Designing a minibinder against a minor tail protein

A phenylalanine stands out from an alanine-rich helix of our target, a minor tail protein. Its large ring and small neighbours form part of a mostly hydrophobic site, which also takes in nearby strands and loops.

Target sequence: MAGAADAFKIAAVEAIGALGGLISLHSGDPGTTGANEISGGSYSRLTTTWGSGAIVSGGPNNGKARIVGSTLQFNVPGGTSISYYSVRASNGTFLYARPLTPGVTLNADGVVDVTPEHVYDLETS

Starting binder, 86 residues: SMSEVEAIVEDILNNPYTKEEVKQIADKTAEKYESNEGAFIAKFLIERAWARRNVEDGESITIEITVGGVTLPFTYTKEDFEGDDQ

Here is the predicted structure of the unmutated complex.
């Protein structure tokens, strides 16, 4: 099956969104277990609301399906660096992680906006 | 790899595997992925292919996919696959 139909790609990325939308922030690579989660202050995990899947037009992801979550405003204590976020099932179970590009370092307590996304790519093998 | 998954999907669409056989294929294929995301995509695409082949008009098929201790049901009717033919 060379080049999956758009509907198939959208179905895949929307299924990934259905896995979960609970987002945590991390000061290092979460690995496969959710390691390095930040803590302290008013920080808590937040739940994104995934939008509908759509095909990307233009750029390096042209033609791939993408799903975008609602932007989350995290309270982050000063002295914290953030380089990843993780997506979790609603029960807190770690599912996967994504790098933040660029990462954020805070000298004082602040708010960090994170817009989670997932791009589906069958053709990277 | 994803090209392996695509080949497996095509095979399932063209052959009369049982639900149990497809779940075993999905589970074995998913073991090749280190991430829950990759494992999930592999299982989803493989088991969805079985549902696409086997769902009849006026019926529904539910597949249940477990990754990382999380189980999600997906219920399909024949109409849910109309876009796949494009």
């Amino acid at each position: 099956m060379a080049g999956a139909a758009d509907a198939f790609k959208i179905a895949a990325v929307e299924a990934i969104g259905a896995l979960g939308g609970l987002i945590s922030l991390h000061s290092g690579d979460p690995g496969t277990t959710g390691a390095n989660e930040i803590s302290g202050g008013s920080y808590s995990r937040l739940t994104t609301t995934w939008g509908s899947g759509a095909i990307v037009s233009g750029g390096p992801n042209n033609g791939k399906a993408r799903i975008v979550g609602s932007t989350l405003q995290f309270n982050v204590p000063g002295g914290t660096s953030i380089s990843y976020y993780s997506v979790r099932a609603s029960n807190g179970t770690f599912l996967y992680a994504r790098p933040l590009t660029p990462g954020v370092t805070l000298n004082a307590d602040g708010v960090v906006d994170v817009t989670p996304e997932h791009v589906y790519d069958l053709e990277t093998s | 790899s994803m090209s392996e998954v695509e080949a497996i999907v095509e095979d399932i669409l063209n052959n009369p595997y049982t639900k149990e056989e497809v779940k075993q294929i999905a589970d074995k294929t998913a073991e090749k992925y280190e991430s829950n995301e990759g494992a999930f995509i592999a299982k989803f695409l493989i088991e969805r292919a079985w549902a696409r082949r086997n769902v009849e008009d006026g019926e529904s098929i539910t597949i249940e996919i477990t990754v990382g201790g999380v189980t999600l049901p997906f219920t399909y009717t024949k109409e849910d696959f109309e876009g796949d033919d494009q």

At the start, the binder's third helix lays Phe40, Ile41, Phe44 and Leu45 along the target helix that runs through Phe8 and Leu19. The binder's second strand packs alongside, its first helix meets target Leu122, and its Glu37 forms a salt bridge with target Arg98. Each round makes one replacement in the baseline, the best design so far. All structures and binding effects here are computed predictions, not experimental findings.

Round 1. I41L changes an isoleucine in the binder's third helix that rests against target Ile16 and Tyr120. Is this variant better, worse or the same as the baseline for binding? Prediction: Far better. Leucine keeps Ile16 and trades Tyr120 for target Ala12. Elsewhere, target Thr93 gains a hydrogen bond from the backbone of binder Gly68 and loses touch with binder Val70. Leucine is the same size as isoleucine but branches farther from the backbone, so the gain probably comes from shape. I41L joins the baseline.

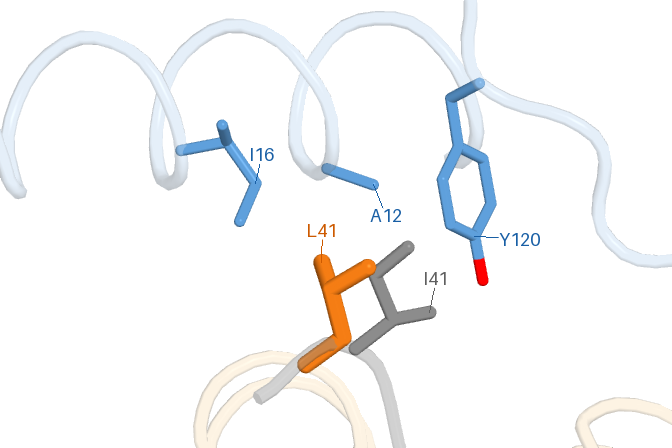
I41L, with the old side chain in gray, the new one in orange, and target Ala12, Ile16 and Tyr120 in blue. These views use one predicted model apiece and draw its polar contacts as dashes; the text counts only contacts that most of the models share.

Round 2. S1H replaces the binder's first residue, a serine with no lasting target contact. Does it give better affinity than the baseline has? Prediction: No, about equal affinity. Histidine finds no stable partner either, which likely explains why the added ring makes little difference. Ser1 stays.

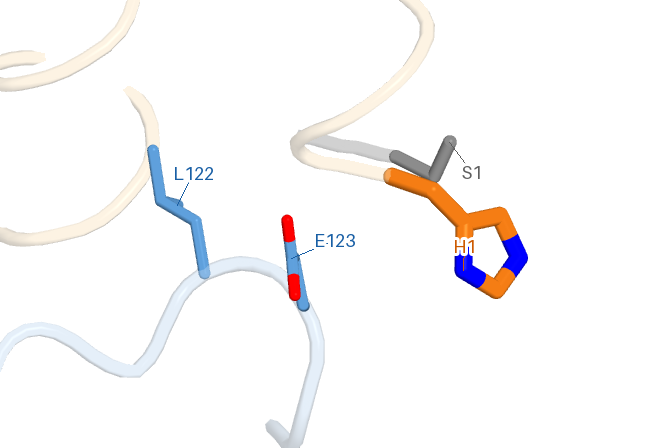
S1H near target Leu122 and Glu123, with the old binder overlaid on the new pose.

Round 3. N36F replaces an asparagine in the binder's third helix that hydrogen-bonds to the backbone of target Phe94 and lies against Leu95. Does the variant hold the target more tightly? Prediction: Seemingly not; its grip loosens. The ring reaches target Leu19, Leu95 and Tyr96, but the binder shifts, losing hydrogen bonds to target His118 and Thr93 and the contact between its Val70 and target Leu19. A phenyl side chain cannot make asparagine's hydrogen bond, and its bulk may push neighbours out of place. Asn36 stays.

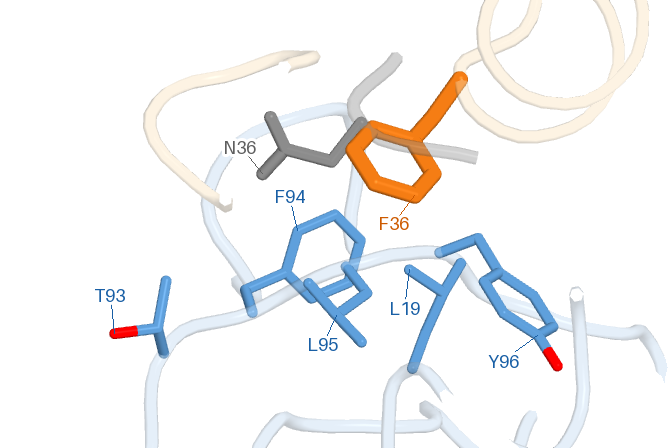
N36F with target Leu19, Thr93, Phe94, Leu95 and Tyr96.

Round 4. S3T adds a methyl group to a serine in the binder's first helix that only grazes target Leu122. Does it reduce binding? Prediction: No, binding holds. Threonine makes no consistent target contact, though binder Leu45 picks up target Tyr120. There seems to have been little to lose in serine's faint touch. The baseline is unchanged.

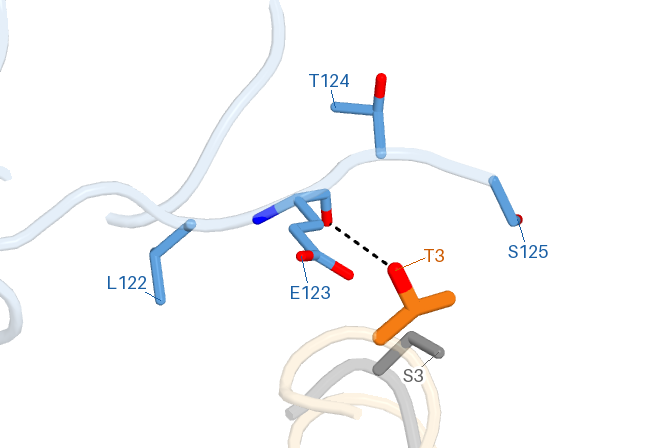
S3T beside target Leu122, Glu123, Thr124 and Ser125.

Round 5. E34Q removes the charge from a binder loop glutamate that brushes target Thr32. Is the result a worse binder than the baseline? Prediction: No, it binds about the same. Glutamine has no steady partner, and binder Val70 slips off target Leu19. The charge apparently matters little at this edge of the site, and Glu34 remains.

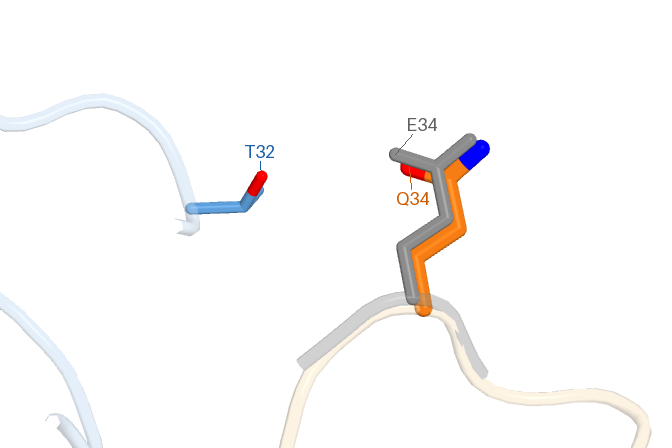
E34Q with target Thr32.

Round 6. D85I puts a hydrophobic side chain in the binder's fourth helix, where aspartate makes only glancing contact with target Ala4. How would you characterise the outcome? Prediction: Essentially unchanged binding. Isoleucine touches Ala4 just as lightly, probably burying too little surface to matter. The replacement is not kept.

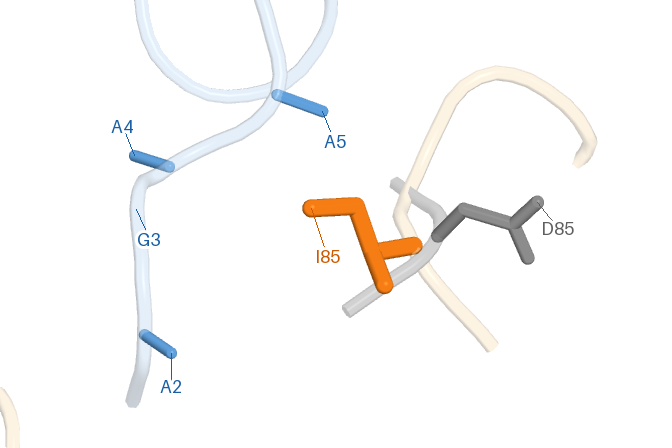
D85I near target Ala2, Gly3, Ala4 and Ala5.

Round 7. F40L shrinks a residue in the binder's third helix whose ring covers target Ala15, Ile16 and Leu19. Is binding better, worse or the same? Prediction: Worse. Leucine holds Ile16 and Leu19 but misses Ala15, and the backbone hydrogen bond from binder Gly68 to target Thr93 disappears. A broad ring likely fills the space over the small alanine better than leucine can. Phe40 stays.

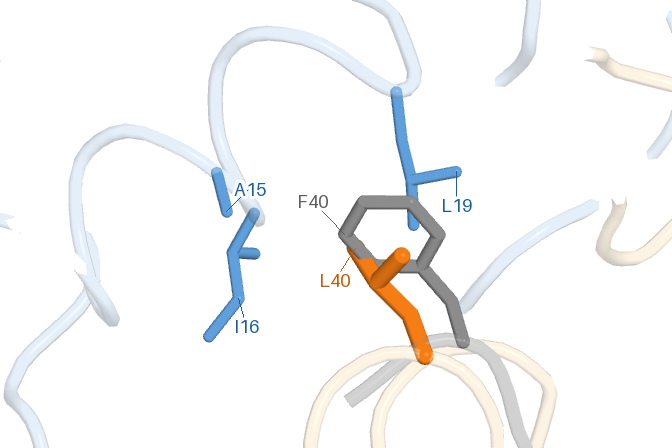
F40L against target Ala15, Ile16 and Leu19.

Round 8. D85M returns to the binder aspartate that skims target Ala4, this time with a long, flexible side chain. Does it improve affinity over the baseline? Prediction: No, affinity is about equal. Methionine only brushes target Met1, while binder Met2 gains contact with target Tyr120. With aspartate, isoleucine and methionine faring alike, position 85 looks peripheral. Asp85 remains.

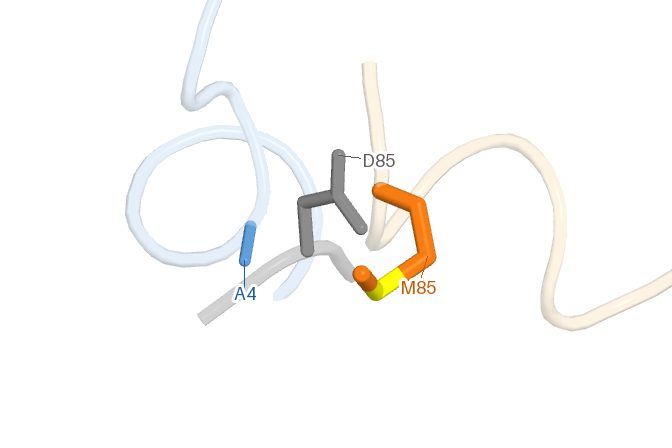
D85M with target Ala4.

Round 9. S35Q lengthens a binder loop serine that scarcely reaches target Leu95. Does this variant hold on more tightly? Prediction: Seemingly yes. Glutamine hydrogen-bonds to the backbone of target Gly31 and settles against Thr32. Its extra length plausibly lets it engage a target loop beyond serine's reach. S35Q joins I41L in the baseline.

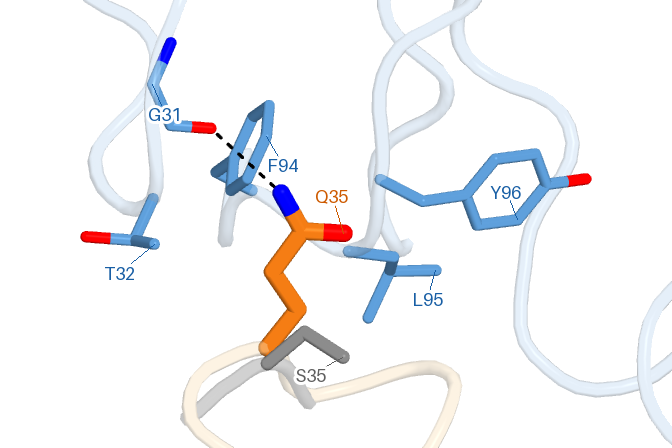
S35Q with target Gly31, Thr32, Phe94, Leu95 and Tyr96.

Round 10. L72M alters a leucine in the binder's second strand that sits on target Ala18 and Leu19. Does it reduce binding? Prediction: Yes, it reduces it. Methionine touches the same residues, so the contacts do not explain the loss. One possibility is that its more flexible chain costs more to hold in place. Leu72 stays.

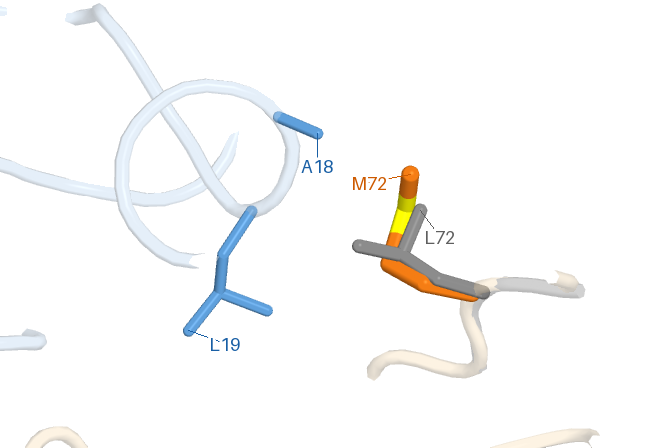
L72M against target Ala18 and Leu19.

Round 11. R48T replaces an arginine in the binder's third helix that leans on target Ala11. Is this a worse binder than the baseline? Prediction: Yes, it binds far worse. Threonine meets target Phe8 instead, and binder Gln35 stops packing against target Thr32. A new backbone hydrogen bond between binder Asn36 and target Leu95 does not compensate, nor does contact between binder Leu45 and target Tyr120. Arginine's long stem may be useful cover for Ala11, and threonine's branching near the backbone also tends to suit helices poorly. Arg48 stays.

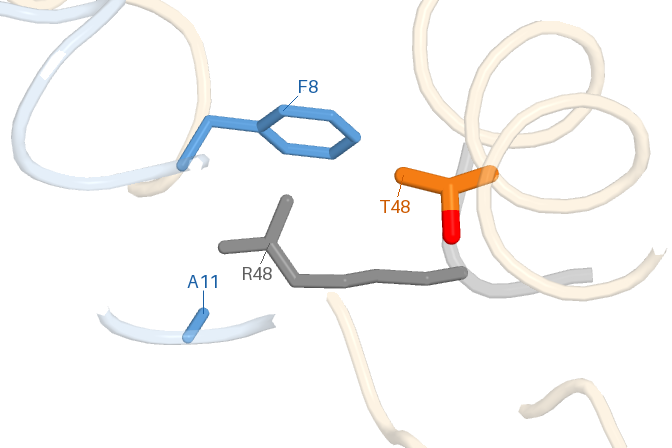
R48T with target Phe8 and Ala11.

Round 12. E6K reverses the charge of a glutamate in the binder's first helix that lies against target Leu122. What is the binding outcome? Prediction: Greatly impaired binding. Lysine makes no lasting contact with the target. The lost packing may contribute, as may the altered charge, but the contacts alone do not account for so large a drop. Glu6 stays.

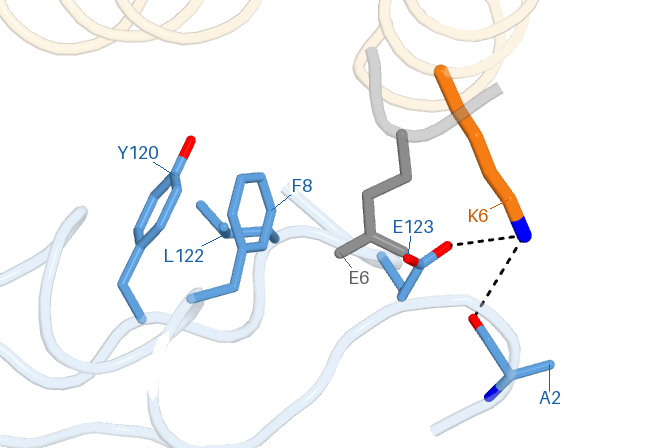
E6K with target Ala2, Phe8, Tyr120, Leu122 and Glu123.

Round 13. L41Y puts an aromatic ring where the binder's leucine nestles against target Ala12 and Ile16. Is it better, worse or the same as the baseline? Prediction: Far worse. The binder moves, and tyrosine lands on target Pro102. Binder Val9 leaves target Phe8, binder Gln35 loses its hydrogen bond to target Gly31, and binder Glu37 stops packing against target His118. Together with round 1, this suggests a snug space that fits leucine better than isoleucine and has no room for tyrosine. Leu41 stays.

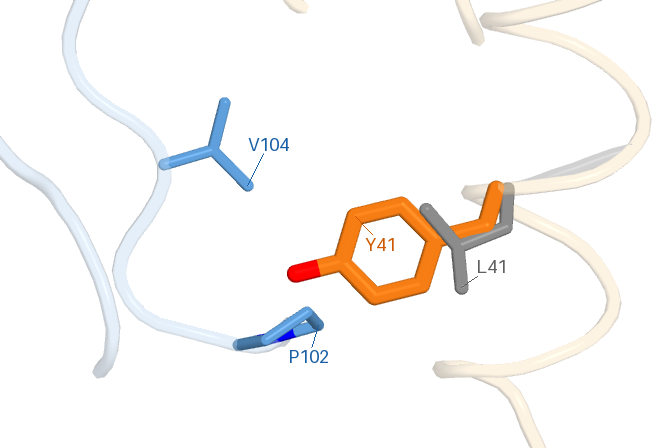
L41Y near target Pro102 and Val104, with the old binder overlaid on the new pose.

Round 14. S3R gives the binder's first helix a long, positive side chain in place of the serine that grazes target Leu122. Does it give better affinity than the baseline has? Prediction: Yes, far better affinity. Arginine lies along Leu122 and forms a salt bridge with target Glu123. Binder Met2 and Glu37 both reach target Thr124, and Glu37 exchanges its packing against target His118 for Ile16. Arginine probably helps by combining reach and charge, which serine and threonine both lack. S3R joins the baseline.

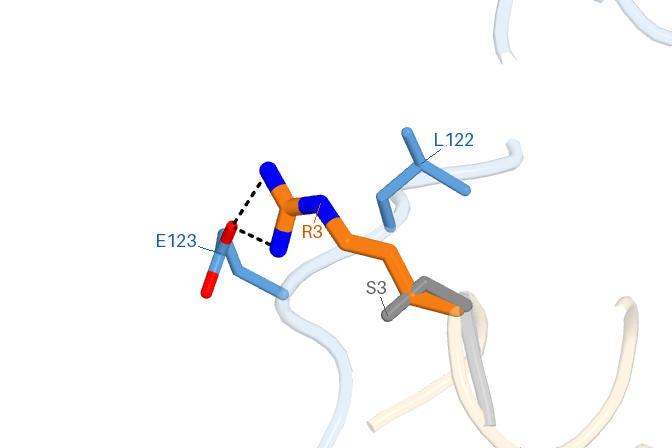
S3R with target Leu122 and Glu123.

Round 15. R3E makes that binder position negative, replacing the arginine that engages target Leu122 and Glu123. Does the variant hold the target more tightly? Prediction: Seemingly not; its grip loosens sharply. Glutamate loses the salt bridge and hardly reaches Leu122. Among other rearrangements, binder Met2 leaves target Tyr120 and binder Glu6 leaves target Phe8. Repulsion from target Glu123 plausibly unsettles this end of the helix. Arg3 stays.

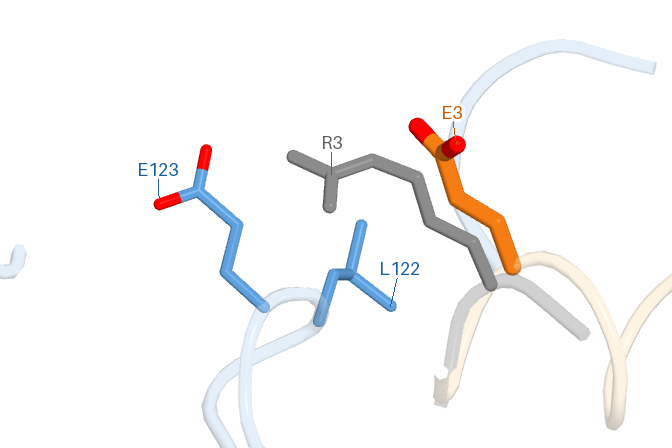
R3E with target Leu122 and Glu123.

Round 16. R3K keeps the positive charge while replacing the binder arginine that rests on target Leu122 and pairs with Glu123. Does it reduce binding? Prediction: Yes, binding falls. Lysine retains the salt bridge but not the packing against Leu122, and binder Met2 loses target Thr124, despite gains elsewhere at target His118 and Leu19. The drop is smaller than with glutamate, suggesting that charge supplies part of arginine's benefit and packing supplies another part. Arg3 stays again.

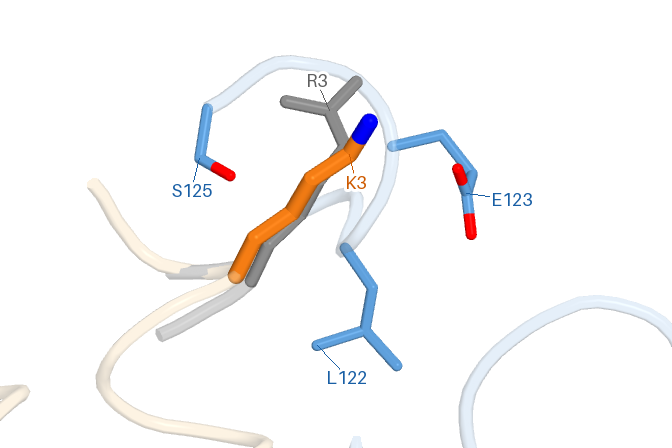
R3K with target Leu122, Glu123 and Ser125.

Round 17. Q35M replaces the binder loop glutamine, which in the current baseline touches target Thr32 without its earlier hydrogen bond to Gly31. Is the result a worse binder? Prediction: No, it binds about the same. Methionine keeps Thr32 and adds target Phe94 and Tyr96, with no clear benefit. Considering serine, glutamine and methionine together, reach may matter more here than polarity. Gln35 remains.

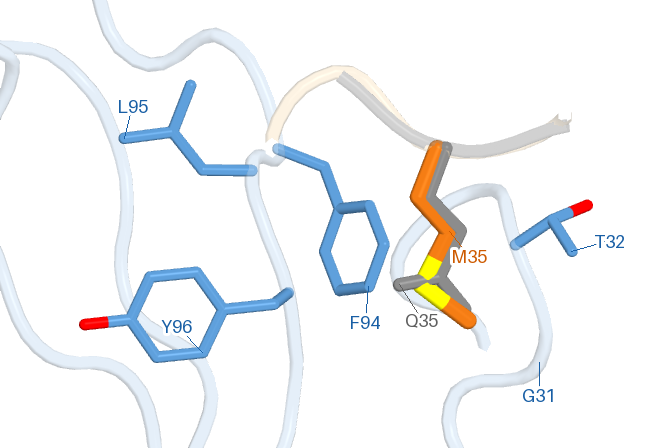
Q35M with target Gly31, Thr32, Phe94, Leu95 and Tyr96.

The best design overall is S3R+S35Q+I41L. It is predicted to bind far better than the starting design, and its interface is modelled with confidence.

Final sequence: SMREVEAIVEDILNNPYTKEEVKQIADKTAEKYEQNEGAFLAKFLIERAWARRNVEDGESITIEITVGGVTLPFTYTKEDFEGDDQ

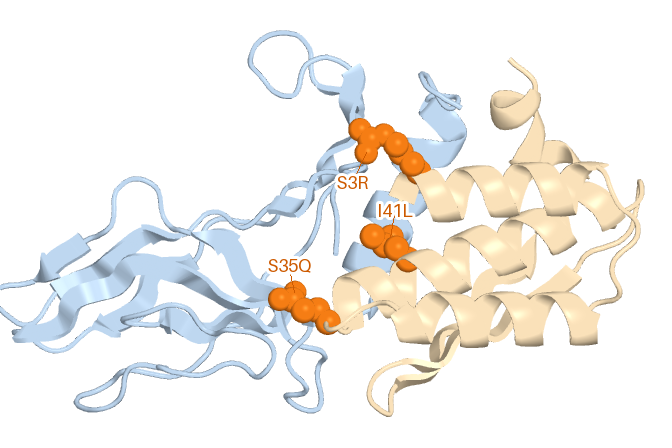
The final complex, with the target in pale blue, the binder in pale orange, and the side chains of S3R+S35Q+I41L as orange spheres.

So what does this target want? The predictions favor a closely fitted hydrophobic face against its alanine-rich helix. On the binder, that means a broad ring at position 40, leucine at 41 and 72, and the long Arg48 over target Ala11. Binder Phe44, Leu45 and Phe74 complete that face, though no round tests them.

Around this core, the predictions favor binder Arg3, which both covers target Leu122 and pairs with Glu123. They also favor keeping binder Glu6, which in the final model touches target Phe8 and hydrogen-bonds to Tyr120, and binder Asn36, which bonds to the backbone of target Phe94. Binder position 35 does well with glutamine or methionine, both long enough to reach target Thr32. Binder Glu37 makes polar links to target Arg98 and His118, but its importance is untested.

The predictions argue against bulky rings at binder positions 36 and 41, leucine at 40, threonine at 48, methionine at 72, and charge reversal at 3 or 6. Even lysine falls short of arginine at position 3. The replacements tried at positions 1, 34 and 85, which hardly meet the target, bring no predicted gain.